The target is a DUF2795 domain-containing protein from Halococcus. Its binding site combines a largely hydrophobic helical surface with neighboring strand and loop residues, and the binder is a nanobody (VHH).

Target sequence: MQEVKLGRIAPVLAELEYPISREAVVDQLGETTVLLADGKVNFGDLIDEANEETFDSHDSLLLETMNLLPRHAVGEPYQSEGEG

Starting nanobody: EVQLVESGGGLVEAGGSLRLSCVASGLTDYIKEMAWFRQVPGQEREFVSHISVRDGSTYYADSVKGRFTISRDNAKNAMYLQMNELKPDDTAVYYCAAALIRLSAVSDPDLWQFWGQGTQVTVSS

Co-folded model of the target and the binder:
Amino acid sequence: MQEVKLGRIAPVLAELEYPISREAVVDQLGETTVLLADGKVNFGDLIDEANEETFDSHDSLLLETMNLLPRHAVGEPYQSEGEG
Amino acid sequence: EVQLVESGGGLVEAGGSLRLSCVASGLTDYIKEMAWFRQVPGQEREFVSHISVRDGSTYYADSVKGRFTISRDNAKNAMYLQMNELKPDDTAVYYCAAALIRLSAVSDPDLWQFWGQGTQVTVSS
Repeated sequence: MQEVKLGRIAPVLAELEYPISREAVVDQLGETTVLLADGKVNFGDLIDEANEETFDSHDSLLLETMNLLPRHAVGEPYQSEGEG
Repeated sequence: EVQLVESGGGLVEAGGSLRLSCVASGLTDYIKEMAWFRQVPGQEREFVSHISVRDGSTYYADSVKGRFTISRDNAKNAMYLQMNELKPDDTAVYYCAAALIRLSAVSDPDLWQFWGQGTQVTVSS
């Protein structure tokens, strides 16, 4: 089991061999936890929600991963953060 | 993948100006946020400025407000940082960053997915 910060998900996905089935992604990374600004999500649970059964490339899986992330987990404004 | 290439760093006297550029390639249609960070050796990366790709809204760290201006040229997939009234404390390696998802915690470097190689800015007193 590993934890991966959101900013480091792209290199983790780059280590897979493409094309890859959704089931194979879950088999290889399904116990990975993605750390977000205000929470965590299990990567296997996330990818199980994908409509695509096969990912042809790193870019396609990365983009689908970003589309599946919950709104409040990555981008909702929170009082204590975005004041840079 | 997104590739980011910074340029425009250099040596400048205190009170001077520099303009940094960052050109993006790859998944450029999917970039949602872009930012500049900077790093002094032995310290963590420090947030400098952010621009939202969608609506062009900007954010600045307090230490650079009024002196630095971030801008973006959508047609060229380029981001710029105009740095005026430079101080020795601005000396650092400046990094361009991009995210494929909206971020509210823009100052947290661990949330940004893509980074450039960095460009050195040195401000002499």

Residues are numbered sequentially along each chain, without an antibody numbering scheme. All structures and binding outcomes here are computed, not measured. Each variant is compared with the parent, the best design up to that point.

## Variant 1: Y59L

Binder Tyr59, in CDR2, only grazes target Glu83. Replacing it with leucine leaves predicted binding about the same, and the parent is kept. Leu59 makes no lasting contact, suggesting that the ring contributes little here.

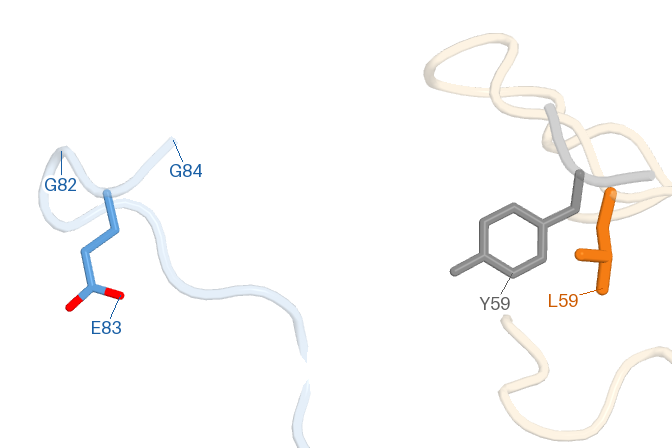
Y59L beside target Gly82, Glu83 and Gly84, with the old side chain gray, the new one orange and target residues blue. Throughout, dashed lines are the polar contacts of just the one model drawn; only those that persist from model to model count as bonds in the text.

## Variant 2: L27E/L103Y

Leu27 in CDR1 rests against target Asp59 and Leu63, while Leu103 in CDR3 brushes target Leu6, Val74 and Gly75. The pair is strongly disfavored by the calculation. No reliable binding pose emerges. A carboxylate beside Asp59 could be repelled and would sacrifice hydrophobic packing, but neither replacement is tested alone.

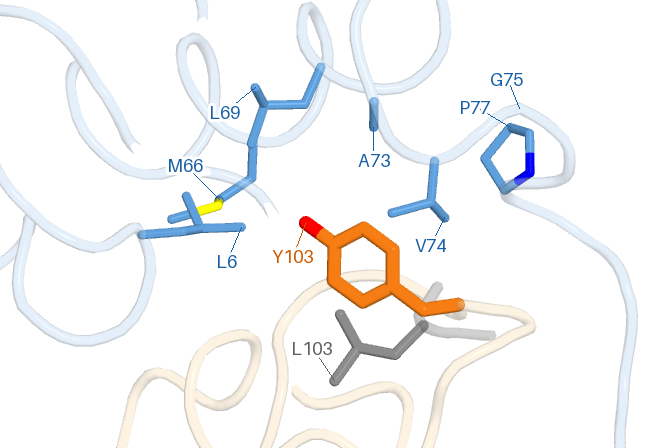
L103Y with target residues including Leu6, Val74 and Gly75.

## Variant 3: L103F

Binder Leu103, with the same marginal contacts, now becomes phenylalanine. The model finds little difference, so the parent stays. Phe103 merely skims target Val74 through Pro77, apparently burying too little of its ring to matter.

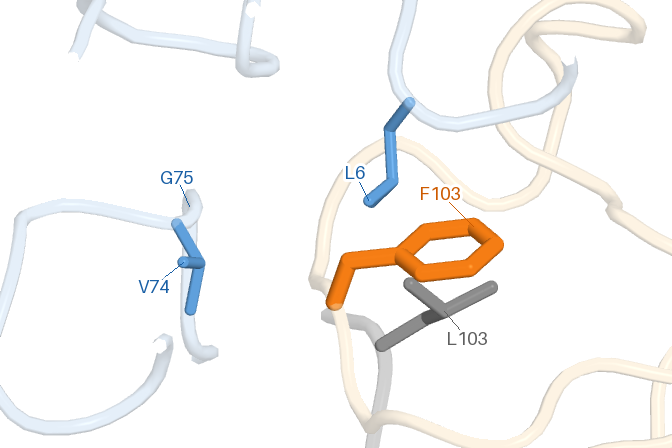
L103F with target Leu6, Val74 and Gly75.

## Variant 4: R102E

This replacement reverses the charge of CDR3 Arg102, which lightly touches target Val74 and Gly75. The result is a predicted gain, and R102E is carried forward. Glu102 has no stable target partner, and binder Leu111 loses its packing against target Leu6, so the contacts do not explain the gain.

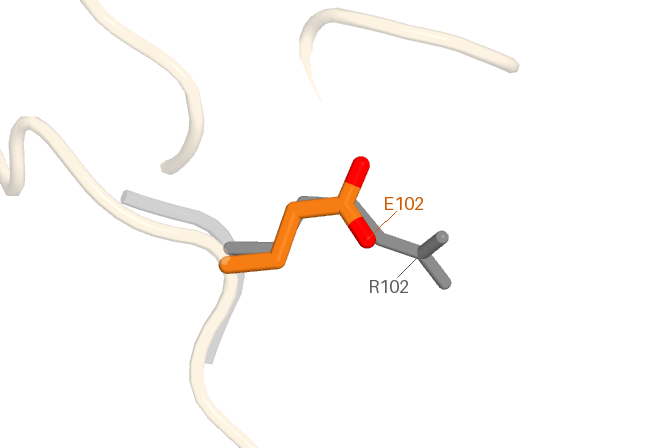
R102E, with no target residue near enough to be drawn.

## Variant 5: Q113Y

Gln113 in CDR3 lies against target Met66. With tyrosine there, the nanobody is much less likely to bind, by the model. It cannot be placed with confidence, perhaps because a rigid ring does not fit where the slender, flexible glutamine does.

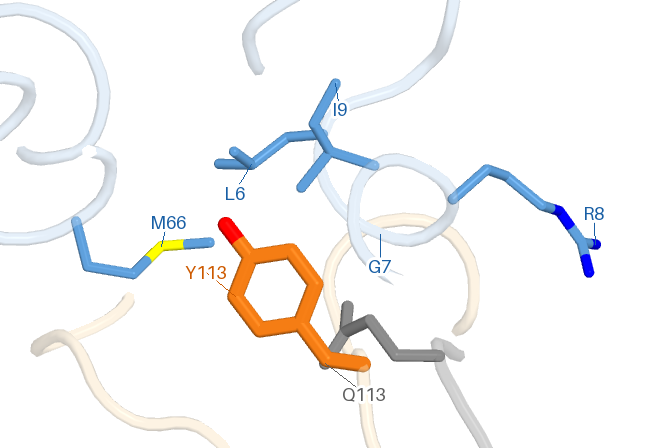
Q113Y with target Leu6 through Ile9 and Met66.

## Variant 6: L27I/L100I

Two binder leucines become isoleucine: Leu27, on target Asp59 and Leu63, and CDR3 Leu100, on target Leu62 and Met66. The calculation disfavors the variant. Both positions keep their partners, but the pose shifts and binder Leu111 regains target Leu6. Branching nearer the backbone may fit this helix less well at either position or both.

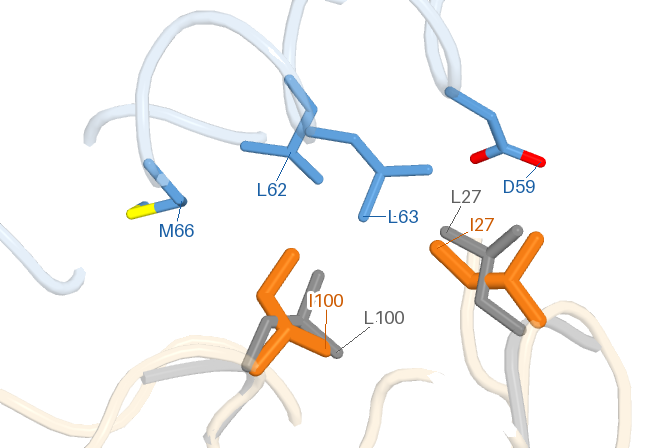
L27I/L100I with target Asp59, Leu62, Leu63 and Met66, the old binder overlaid on the new pose.

## Variant 7: I101T/F114L

In CDR3, Ile101 contacts target Met66 and Leu69, and Phe114 contacts target Leu62. Replacing both brings a predicted loss. Thr101 retains only Met66, and Leu114 has no persistent contact. Reduced hydrophobic coverage is a plausible cause, though this variant cannot apportion it.

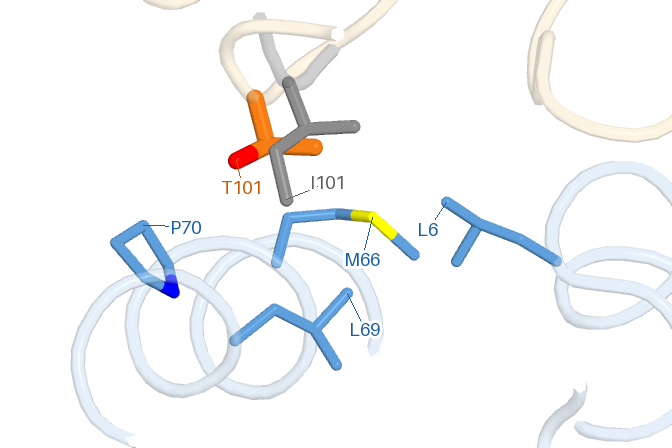
I101T with target Leu6, Met66, Leu69 and Pro70.

## Variant 8: L100M/L111D

Binder Leu100 sits on target Leu62 and Met66, and Leu111, also in CDR3, on target Ala37. A large predicted loss follows their replacement, and no dependable complex is obtained. Methionine may pack less snugly, or the short aspartate may bury a charge without a partner.

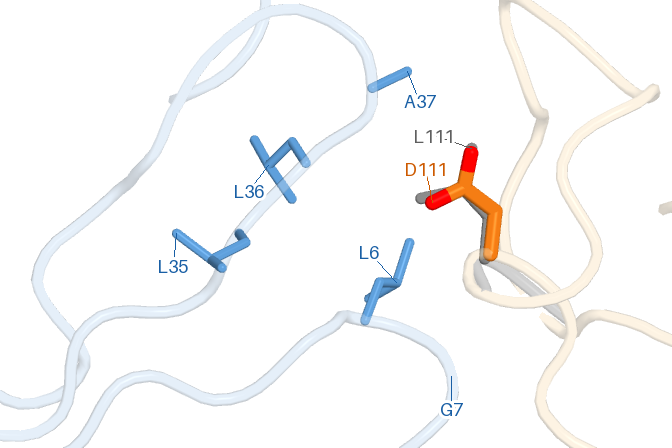
L111D overlaid on the parent's pose, with target Leu6, Gly7 and Leu35 through Ala37.

## Variant 9: L103F/L111I

In the parent, Leu103 just reaches target Leu6 and Leu111 leans on target Ala37. This variant is less likely to bind, by the model. Phe103 nevertheless packs against target Val74, and Ile111 against Leu6 and Ala37. The added hydrophobic contact leaves the loss unexplained.

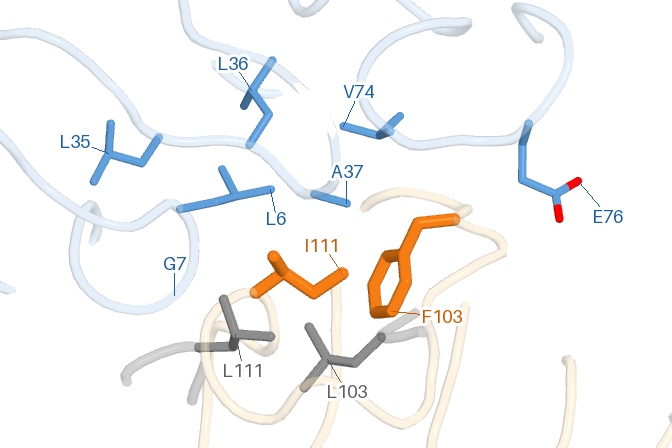
L103F/L111I with target residues including Leu6, Ala37 and Val74.

## Variant 10: D110W

CDR3 Asp110 packs against target Lys5, forms a salt bridge with it, and shares a backbone hydrogen bond with target Gly7. Tryptophan is roughly neutral in the calculation and is not retained. Trp110 keeps the backbone bond and covers target Lys5, Leu35, Leu36 and Ala37, while binder Leu111 regains target Leu6. Broader packing may offset the lost salt bridge.

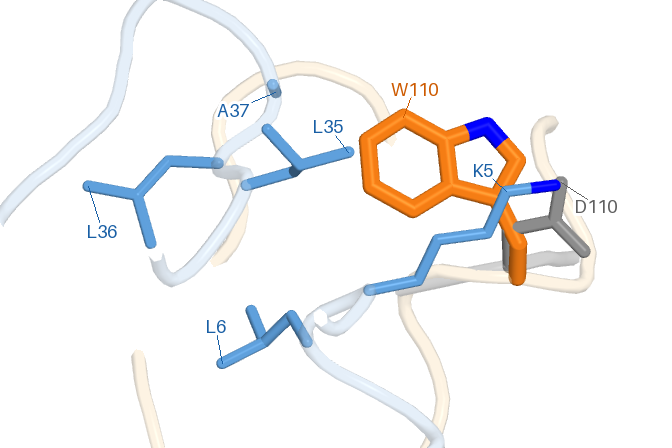
D110W with target Lys5, Leu6 and Leu35 through Ala37.

## Variant 11: F114Y

A hydroxyl is added to binder Phe114, whose ring meets target Leu62. The replacement is disfavored by the calculation. Tyr114 only brushes target Ala10 and Leu62, suggesting that the polar tip keeps the ring from settling on this nonpolar patch.

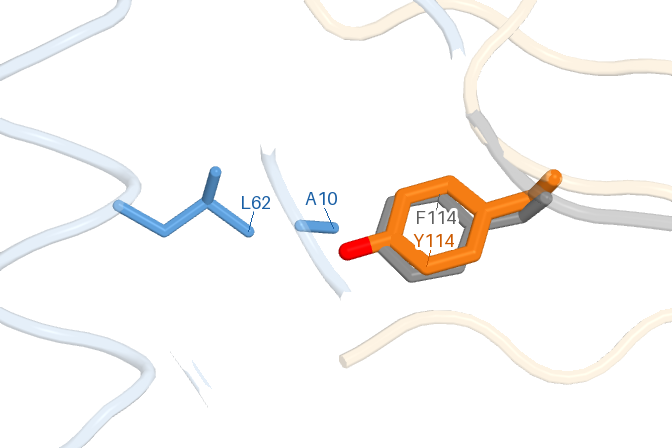
F114Y with target Ala10 and Leu62.

## Variant 12: L100Y/F114I

Binder Leu100 and Phe114 both touch target Leu62, and Leu100 also touches target Met66. The predicted loss from this pair is large, with no trustworthy pose. Enlarging one side chain while removing the other's ring probably spoils the fit around Leu62, although their effects cannot be separated.

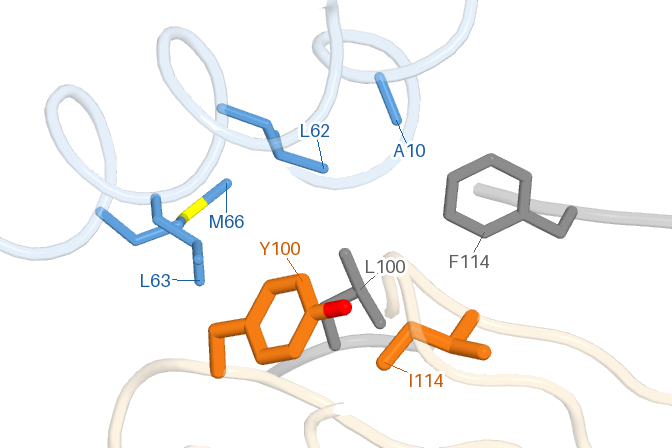
L100Y/F114I with target Ala10, Leu62, Leu63 and Met66.

## Variant 13: L111E

Binder Leu111, against target Ala37, becomes glutamate. The calculation favors this variant, which becomes the parent. Glu111 preserves the packing and adds a hydrogen bond to the Ala37 backbone, the likely source of the gain. Aspartate in variant 8 may have been too short to do this, but L100M confounds that comparison.

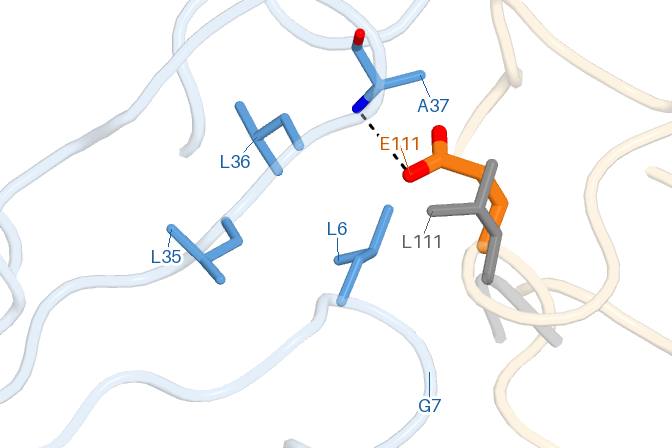
L111E with target Leu6, Gly7 and Leu35 through Ala37.

## Variant 14: F114W

Binder Phe114 now rests on target Ala10 as well as Leu62. Tryptophan makes binding far less likely, by the model. Trp114 keeps only Leu62, the pose moves, and binder Ile101 picks up target Leu6. The larger ring seems not to fit without displacing the nanobody.

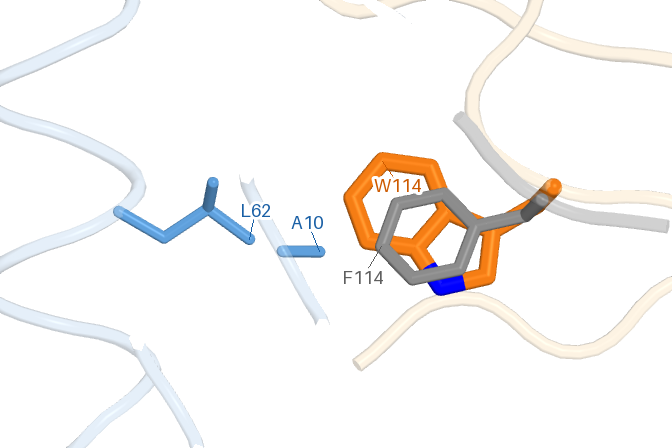
F114W with target Ala10 and Leu62.

## Variant 15: A99S/A105S

Two CDR3 alanines become serine: Ala99 has no regular target contact, and Ala105 grazes target Ala37. Together they give a predicted gain, and both are kept. Their own contacts are unchanged, but binder Ser104 now meets target His72. Either serine might act indirectly, by adjusting the loop's shape.

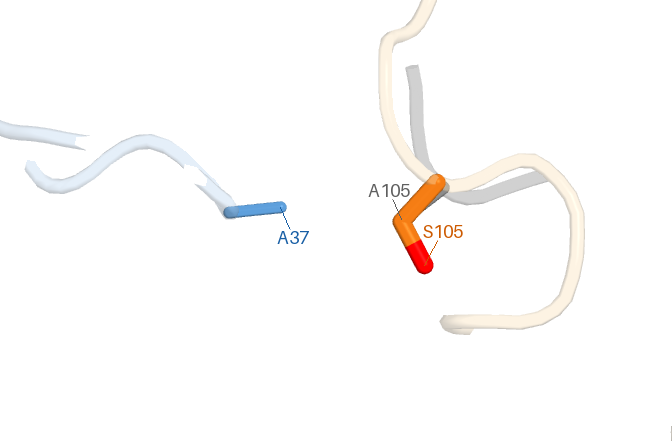
A105S with target Ala37.

## Variant 16: E33D/I101T

Glu33 in CDR1 makes no sustained target contact, whereas binder Ile101 lies against target Leu6, Met66 and Leu69. By the model, the variant is more likely to bind, and it becomes the parent. Asp33 still has no partner, and Thr101 keeps only Met66. The pose shifts, and binder Ser104 trades target His72 for a hydrogen bond to target Asp38. That bond may explain the gain, which cannot be assigned to either replacement. The result also hints that F114L was the liability in variant 7.

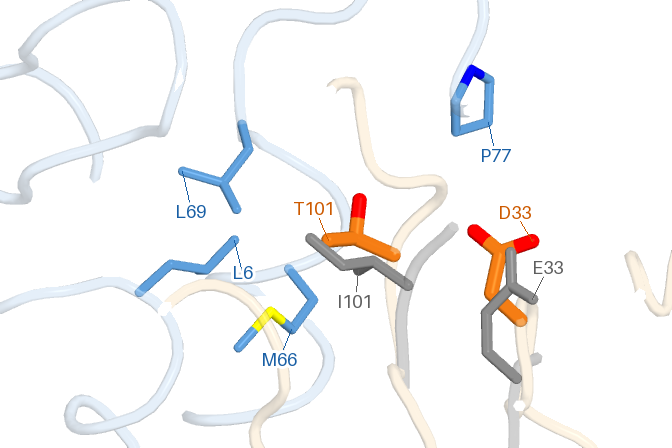
E33D/I101T with target Leu6, Met66, Leu69 and Pro77.

## Variant 17: Y59F/L103F

Binder Tyr59 has no lasting target contact in this parent, and binder Leu103 skims target Leu6. The combination is strongly disfavored by the calculation. Phe103 forms a backbone hydrogen bond with target Val74, while binder Ser104 loses its bond to target Asp38. Since L103F alone is neutral in variant 3, its effect may depend on the surrounding loop, though Y59F could also contribute.

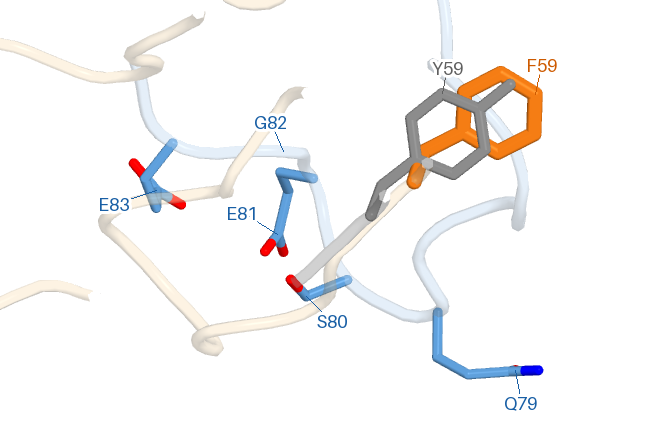
Y59F with target Gln79 through Glu83.

## The resulting design and the target's preferences

The best design is variant 16, which carries E33D/A99S/I101T/R102E/A105S/L111E. It shows a large predicted gain over the starting nanobody, and its interface is modelled with confidence.

Final nanobody: EVQLVESGGGLVEAGGSLRLSCVASGLTDYIKDMAWFRQVPGQEREFVSHISVRDGSTYYADSVKGRFTISRDNAKNAMYLQMNELKPDDTAVYYCAASLTELSSVSDPDEWQFWGQGTQVTVSS

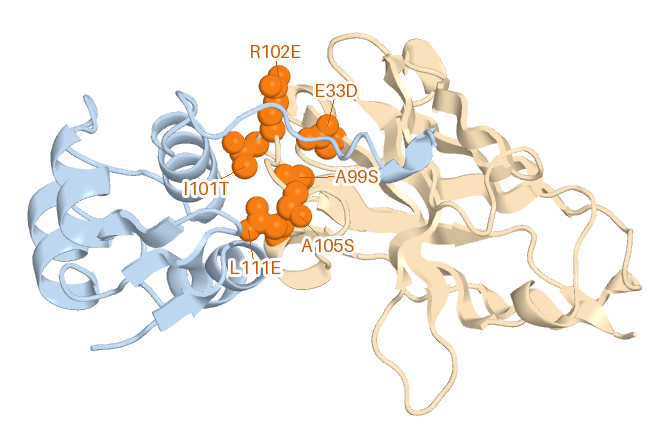
The whole final complex, with the target pale blue, the binder pale orange and side chains that differ from the start as orange spheres.

The predictions favor closely fitted, mostly hydrophobic coverage of the target helix: binder Leu27 and Tyr30 on target Leu63, Leu100 and Phe114 on target Leu62, and Leu100, Thr101 and Gln113 on target Met66. Single replacements support phenylalanine over tyrosine or tryptophan at 114, and glutamine over tyrosine at 113. The case for leucine at 27 and 100 rests on paired replacements.

Around this core, the predictions favor polar anchors. Binder Glu111 hydrogen bonds to the backbone of target Ala37, Ser104 to target Asp38, and framework Glu1 to target His58 and Asp59, although Ser104 and Glu1 are never varied. Binder position 110 accepts either aspartate, paired with target Lys5, or a broadly packing tryptophan, and both keep the backbone bond to target Gly7.

The model argues against larger side chains at binder positions 113 and 114 and, less certainly, against an acid at 27, a smaller residue at 114, or a ring at 100 or 103. Extra hydrophobic contact at the rim does not by itself improve predicted binding.